Antibody replacements against the pilus assembly protein PilZ

The target is PilZ from Methylobacterium iners: MDANLRKFPRQNAFKIGVIRIDNCSPDIECLIWDDSEAGARIEPIGEDAVPDEFELFLDDLQARRSCRVIWRQGRKIGVVFTV

The starting antibody Fv, with VH and VL each numbered sequentially: VH: EVQLQQSGAELVKPGASVKLSCTASGFTITNYSMHWVKQRPEQGLEWIGRISAYDGSTKYDPKFQGKATITADTSSNTAYLQLSSLTSEDTAVYYCAREYYSLYWGQGTTLTVSS VL: DIVLTQSQKFMSTSVGDRVSVTCKASQNVRIQLAWYQQKPGQSPKALIYSASSRASGVPDRFTGSGSGTDFTLTISNVQSEDLAEYFCQQYISIYFTFGGGTKLEIK

This is the structural model for those sequences.
Amino acid sequence: MDANLRKFPRQNAFKIGVIRIDNCSPDIECLIWDDSEAGARIEPIGEDAVPDEFELFLDDLQARRSCRVIWRQGRKIGVVFTV
Amino acid sequence: EVQLQQSGAELVKPGASVKLSCTASGFTITNYSMHWVKQRPEQGLEWIGRISAYDGSTKYDPKFQGKATITADTSSNTAYLQLSSLTSEDTAVYYCAREYYSLYWGQGTTLTVSS
Amino acid sequence: DIVLTQSQKFMSTSVGDRVSVTCKASQNVRIQLAWYQQKPGQSPKALIYSASSRASGVPDRFTGSGSGTDFTLTISNVQSEDLAEYFCQQYISIYFTFGGGTKLEIK
């Protein structure tokens, strides 16, 4: 694990987010372990497959960000926010 | 200790193909998006493409579509870049890089295409 | 393509000085911008990600700033080992692009 992530304490672990893949797939609930202006560390709830790119709803579903997966470790997924 | 070890220098003839390798230690290579970058002195750094951490899908810069093929093998913890139909324009240093918010680069592989 | 322009190809400075390397993006890249250092004969090494976050092991004399289209890497108290080429890179798009580089020479 890159120690640089620990230099940016994310005050809000364990929020609930929603992963939206497309109009034809069910939304997937996830835990948001931490997030920043650039990305998030999340964990999907359940066994649904999560694709490489998706929309993430966070901040009590008030914010929506396009995401690209950059890493995974077990059930945790690191994403970067894109255009 | 995170390390990316790339294969040794290659001298190949025009028209051939080559497969460059990038072996990871300290992490599981298929758990990270892995990128390939070409460097030439006058052209700088050019992104070739990447293989996804999650679903193994690939994306390529249009300039490398049909030229480059990126694969990864979990059992050997190695990513590969295959370059086909080599020309003198393919002479360069090729880097693999692990994406974890920024890129961690291998040491590079020099490819020389010479008739 | 998102073009990253580093207008200074070469910069010369002295140990102890403060120098700034600029990078201008042709489109808004928000903060998804990284800086790399490449010393002669070596591969690039990350300095900054997310516009201003230092990578692991990077001295605090390296600072990144900016957002949107205008970005700056500042090296305070320049050291002789800072002789290198510096590149910006955007990752807001999966189609990564790099700046043309700025070579820093130490007098």
């Amino acid at each position: 694990m890159d120690a640089n992530l620990r230099k940016f304490p994310r005050q809000n672990a364990f929020k609930i987010g929603v992963i939206r893949i497309d109009n034809c797939s069910p939304d997937i609930e996830c835990l948001i372990w931490d997030d920043s202006e650039a990305g998030a560390r999340i964990e999907p709830i359940g066994e649904d497959a999560v694709p490489d790119e998706f929309e993430l709803f966070l901040d009590d579903l008030q914010a929506r960000r396009s995401c690209r997966v950059i890493w995974r470790q077990g059930r945790k997924i690191g994403v970067v926010f894109t255009v | 200790e995170v390390q990316l070890q790339q294969s040794g220098a290659e001298l190949v003839k025009p028209g051939a193909s080559v497969k460059l390798s990038c072996t990871a230690s300290g992490f599981t290579i298929t758990n990270y998006s892995m990128h390939w970058v070409k460097q030439r002195p006058e052209q700088g750094l050019e992104w070739i493409g990447r293989i996804s951490a999650y679903d193994g899908s690939t994306k390529y810069d249009p300039k490398f579509q049909g030229k480059a093929t990126i694969t990864a093998d979990t059992s050997s913890n190695t990513a590969y870049l295959q370059l086909s139909s080599l020309t003198s324009e393919d002479t360069a240093v090729y880097y693999c890089a692990r994406e974890y918010y920024s890129l961690y680069w291998g040491q590079g592989t020099t490819l020389t295409v010479s008739s | 393509d998102i073009v990253l322009t580093q207008s200074q190809k070469f910069m010369s400075t002295s140990v102890g000085d403060r120098v700034s390397v600029t990078c201008k993006a042709s489109q808004n890249v928000r903060i998804q911008l990284a800086w790399y250092q490449q010393k002669p004969g070596q591969s690039p090494k990350a300095l900054i990600y997310s516009a201003s976050s230092r990578a692991s092991g990077v001295p605090d004399r390296f600072t990144g700033s900016g957002s949107g289209t205008d970005f700056t890497l500042t090296i305070s108290n320049v050291q002789s080992e800072d002789l290198a080429e510096y590149f910006c890179q955007q990752y807001i798009s999966i189609y990564f692009t790099f700046g043309g580089g700025t070579k820093l020479e130490i007098k």

All structures and binding outcomes here are computed predictions, not experimental measurements.

1. What does VH Y32F + VH Y54V + VL I92T do to the starting design? VH Y32 touches target W71 and hydrogen-bonds to Q73, VH Y54 lies against target V50, P51, V69, R72 and I77, and VL I92 meets target T82 and V83. Prediction: The modelled interaction gets much stronger, and this mutant becomes the parent. VH F32 keeps target W71, VH V54 sits against target P51, D52 and V69, and VL T92 hydrogen-bonds to the target's V83 backbone. Better fit and the new bond may both help, but their contributions are not separated.

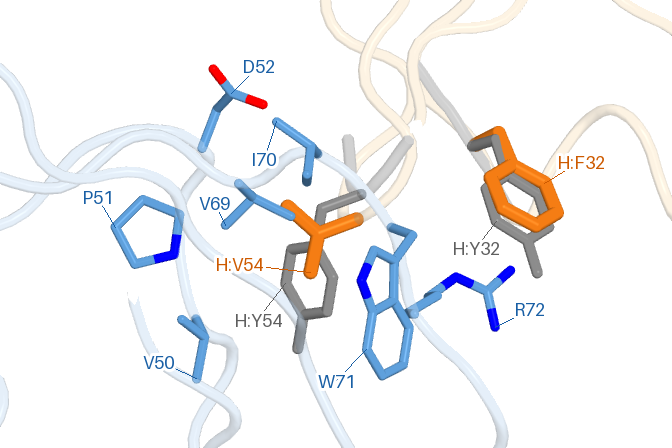
VH Y54V and VH Y32F near target P51, V69 and W71, with old side chains gray, new ones orange and target residues blue. These views use one predicted model apiece and draw its polar contacts as dashes; the discussion ignores those that don't recur across predictions.

2. VH A53 rests on target W71 and bonds through its backbone to target R72, while framework residue VL Y49 grazes target R6 and K7. How does VH A53Q + VL Y49D fare? Prediction: It is strongly disfavored by the calculation. No reliable binding arrangement emerges, so contacts cannot show which replacement is responsible.

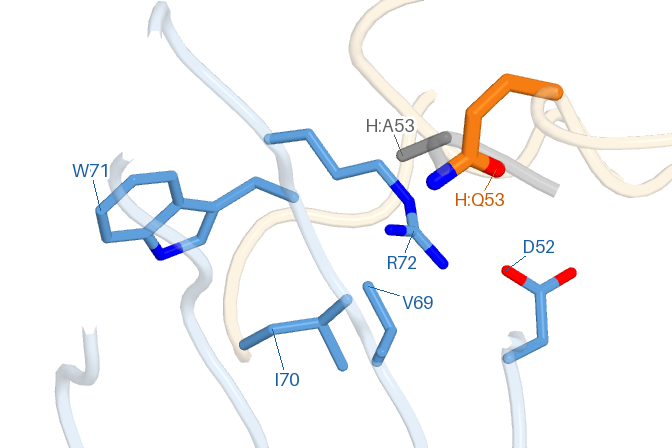
VH A53Q beside target W71 and R72.

3. What if VH V54Y alone restores tyrosine where valine touches target P51, D52 and V69? Prediction: The mutant comes out far behind the parent. Tyrosine contacts target V50 and R72 and bonds to the V50 backbone, but VL Q32 and VL Y91 lose hydrogen bonds to the target. The bulky ring probably disturbs how the whole antibody sits.

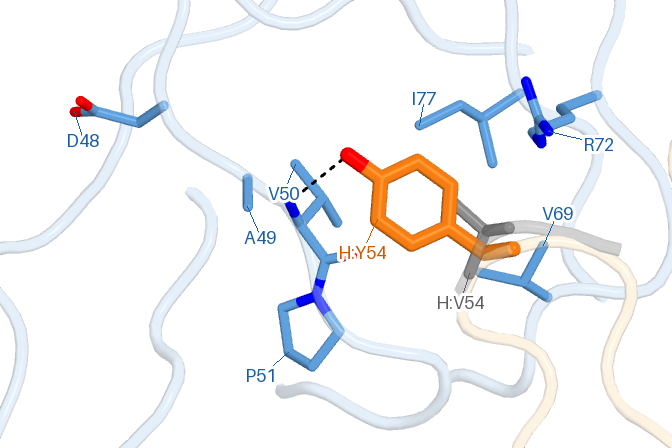
VH V54Y among target V50, P51, V69 and R72.

4. VL F96 leans on target R68. What follows from VL F96S? Prediction: The replacement is predicted to be neutral, and the parent stays. Serine makes no lasting contact, and VL I94 also leaves target R68. VH R50 now reaches target E53 and R68, which may compensate.

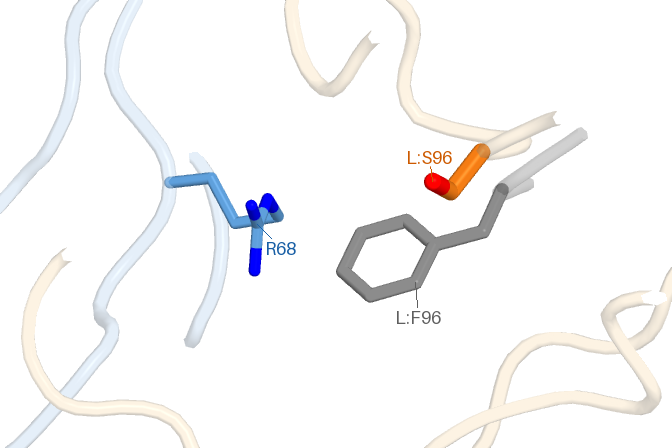
VL F96S beside target R68.

5. VH N31 lies against target R72, their backbones hydrogen-bonded. What is the effect of VH N31L? Prediction: It is predicted to be highly damaging. The antibody cannot be placed with confidence, so any reason is tentative, but a nonpolar side chain may suit this spot beside arginine poorly.

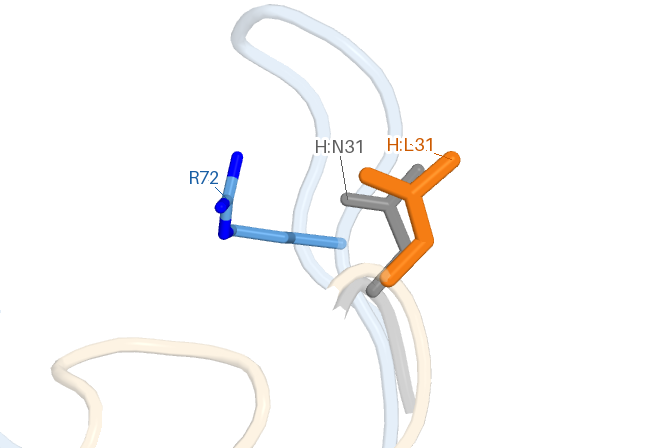
VH N31L, overlaid on the parent's pose, beside target R72.

6. VH S52 touches and hydrogen-bonds to target D52. What happens when VH S52K puts a positive charge there? Prediction: The modelled interaction gets weaker. The antibody docks differently, with lysine forming a salt bridge to target D27, bonding to the target's D22 and S25 backbones, and approaching the like-charged target R20. Lysine is probably too long for the original site, despite its complementary charge.

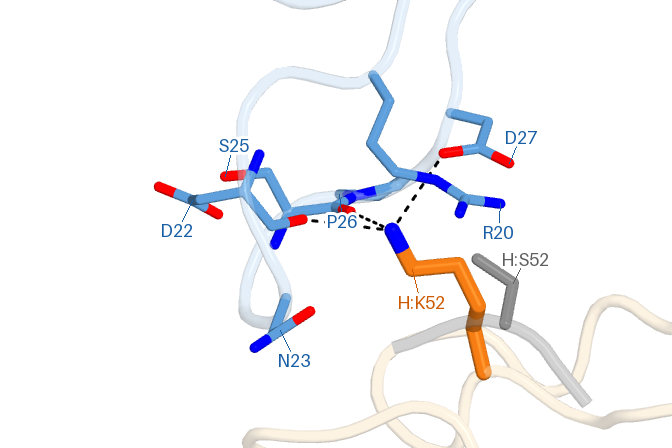
VH S52K near target R20, D22, S25 and D27, with the parent overlaid on the mutant's pose.

7. How does VH S52T + VH Y100G + VL S52Y compare with the parent? VH S52 bonds to target D52, VH Y100 contacts target L5 and W71, and VL S52 has no regular partner. Prediction: It falls far behind in the calculation. Threonine keeps the bond, glycine only brushes target I70, and the new tyrosine stays unengaged. The antibody shifts, and VH Y101 loses its bond to target W71. Glycine may loosen the loop, although no single replacement can be blamed.

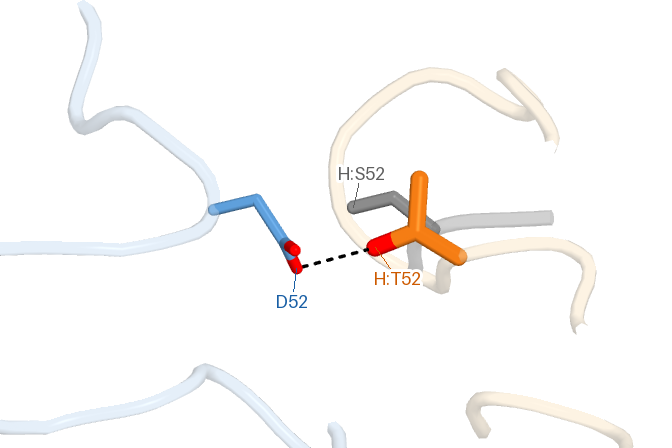
VH S52T beside target D52.

8. VL S93 only skims target R68. Does VL S93A matter? Prediction: It is predicted to be tolerated, without gain, and is not kept. Alanine has no stable contact. VL Y91 and VL I94 release target R68 while VH R50 gains a salt bridge to target E53, perhaps an even trade.

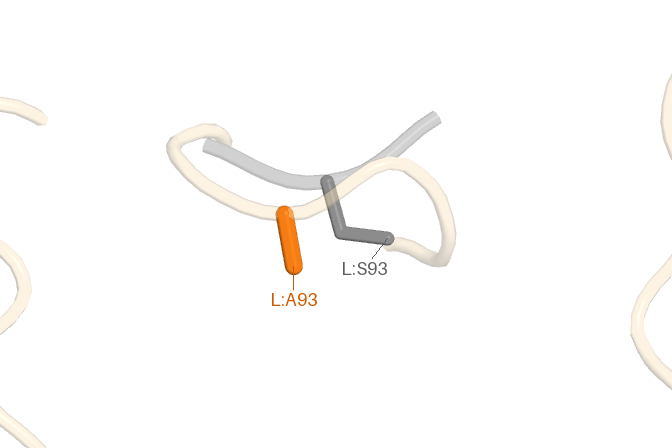
VL S93A, with no target residue near enough to draw.

9. VL I94 lies against target E53 and R68. What does VL I94T bring? Prediction: The mutant comes out ahead and becomes the parent. Threonine hydrogen-bonds to target E53, which also gains a salt bridge from VH R50. That bridge appears in neutral mutants 4 and 8 too, so pairing a hydroxyl with the carboxylate is the likelier explanation.

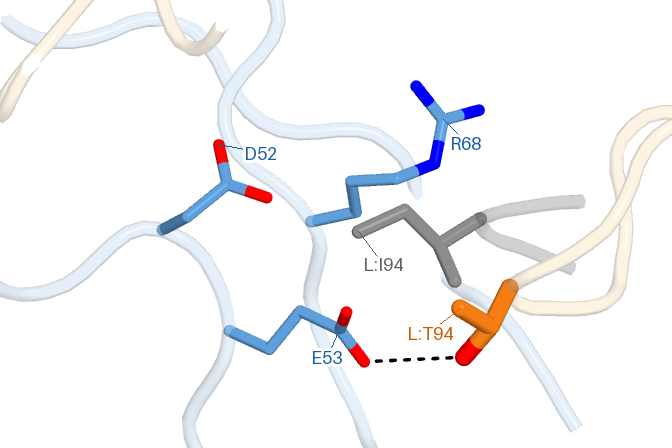
VL I94T near target D52, E53 and R68.

10. VH F32 and VH Y100 both touch target W71, and VH V54 touches target V69. Where does VH F32Y + VH V54Y + VH Y100S land? Prediction: The modelled interaction gets much weaker. VH Y32 retains target W71, VH Y54 spreads over target V50, V69, R72 and I77, and the VH S100 backbone bonds to target N4. VH V54Y is the main suspect, given its effect alone in mutant 3.

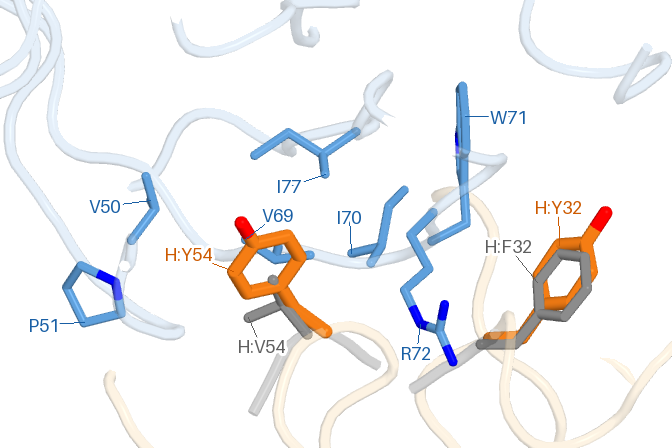
VH V54Y and VH F32Y near target V50, V69, W71 and R72.

11. VL T94 bonds to target E53, and VL F96 rests on target R68. What comes of VL T94Y + VL F96Y? Prediction: The pair is predicted to be deleterious. VL Y96 gains a hydrogen bond to target R68, but VL Y94 merely touches target E53. The salt bridge from VH R50 to target D52 and the bond from VL Y91 to target R68 disappear, suggesting that added bulk disrupts this polar network.

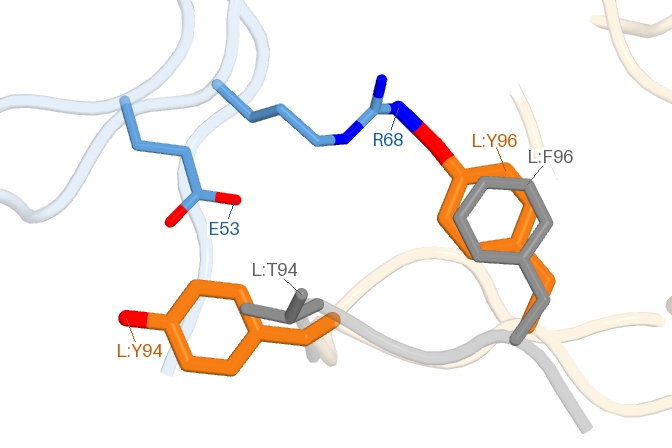
VL T94Y and VL F96Y beside target E53 and R68.

12. VH S57 grazes target D52, while VH Y100 lies on target W71. What about VH S57K + VH Y100S? Prediction: This mutant is favored by the calculation and becomes the parent. Lysine finds no steady partner, and serine scarcely reaches target I70. However, VH Y101 trades its bond to target W71 for one to the target's V79 backbone and gains contact with target A38. Serine may give that ring room, and lysine may complement nearby acidic residues, but neither is tested alone.

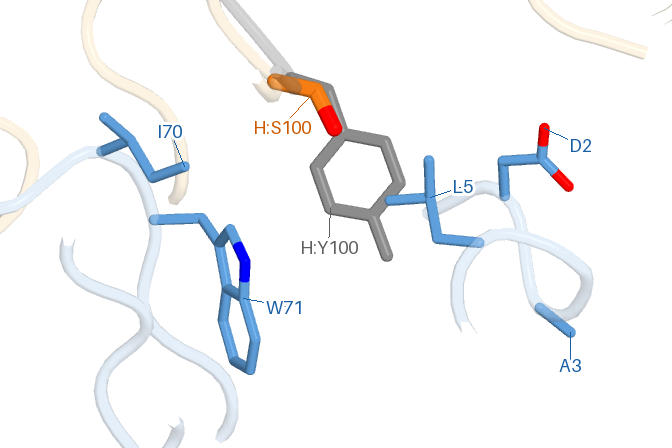
VH Y100S near target L5, I70 and W71.

13. VH D55 brushes target P51 and D52, and VH Y101 nestles against target A38, G39, I70 and V80 while bonding to V79. How does VH D55Y + VH Y101H fare? Prediction: It is predicted to be severely damaging, with no dependable model of the complex. Losing the well-connected tyrosine is a plausible cause, though VH D55Y could contribute.

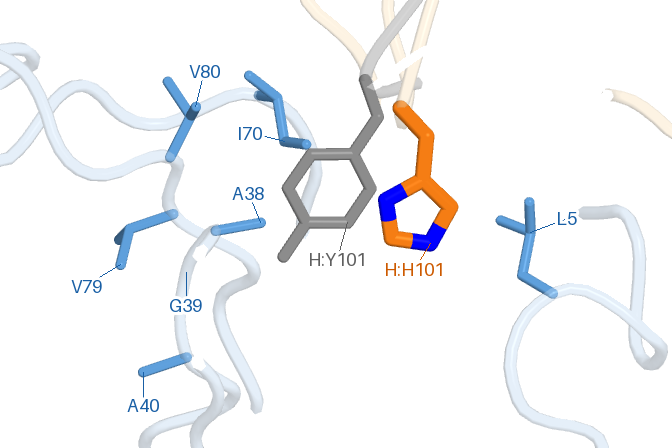
VH Y101H, overlaid on the parent's pose, near target A38, I70, V79 and V80.

14. VL T92 touches target V83 and bonds to its backbone. What changes with VL T92Q? Prediction: The mutant comes out behind. Glutamine contacts target T82 and bonds to that backbone instead, while VH Y101 and VL Y91 lose their bonds to target V79 and R68, respectively. The longer side chain probably alters the spacing across the interface.

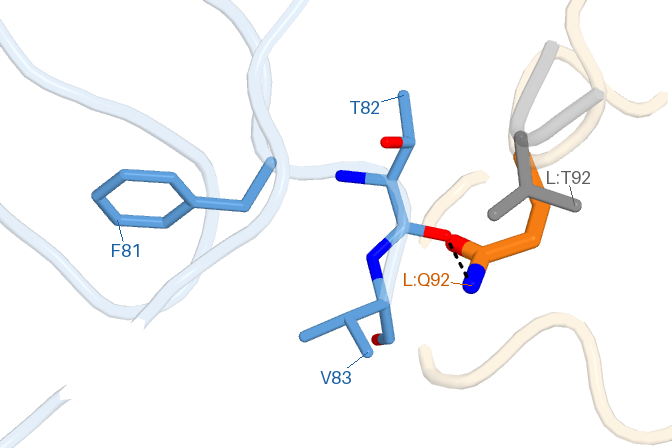
VL T92Q beside target F81, T82 and V83.

15. VL S53 makes no consistent target contact. What does VL S53N do? Prediction: The modelled interaction is essentially unchanged, and the parent stays. Asparagine also finds no partner, which likely explains the result.

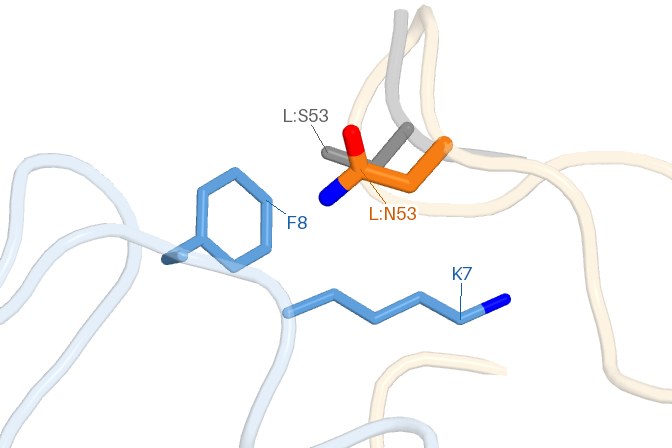
VL S53N near target K7 and F8.

The best design is mutant 12, predicted to be far better than the start. It carries VH Y32F + Y54V + S57K + Y100S and VL I92T + I94T: VH: EVQLQQSGAELVKPGASVKLSCTASGFTITNFSMHWVKQRPEQGLEWIGRISAVDGKTKYDPKFQGKATITADTSSNTAYLQLSSLTSEDTAVYYCARESYSLYWGQGTTLTVSS VL: DIVLTQSQKFMSTSVGDRVSVTCKASQNVRIQLAWYQQKPGQSPKALIYSASSRASGVPDRFTGSGSGTDFTLTISNVQSEDLAEYFCQQYTSTYFTFGGGTKLEIK

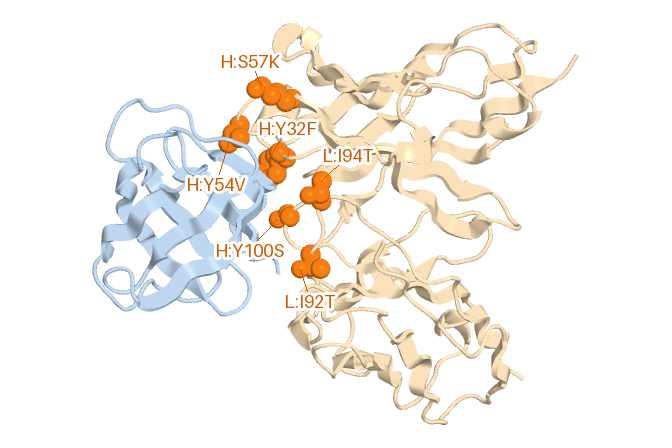
The final complex, with the target pale blue, the antibody pale orange and side chains that differ from the start as orange spheres.

The predictions favor a binder that holds the target's I70 to R72 strand through backbone bonds from VH N31, S33 and A53, with an aromatic VH 32 on target W71. Target D52, E53 and R68 take charged and small polar partners: VH R50, S52 and E99, and VL T94. VH Y101, VL Q32 and VL Y91 cover target V80, and a short hydroxyl side chain at VL 92 suits target V83.

The clearest predicted preferences are valine over tyrosine at VH 54, threonine over isoleucine at VL 94, and threonine over glutamine at VL 92. VH K57 and VH S100 are favored as a pair, while VL 53, 93 and 96 tolerate the single replacements tried. The calculations argue against leucine at VH 31, lysine at VH 52 and paired tyrosines at VL 94 and 96, and, less certainly, against changing VH A53 or VH Y101 or placing glycine at VH 100.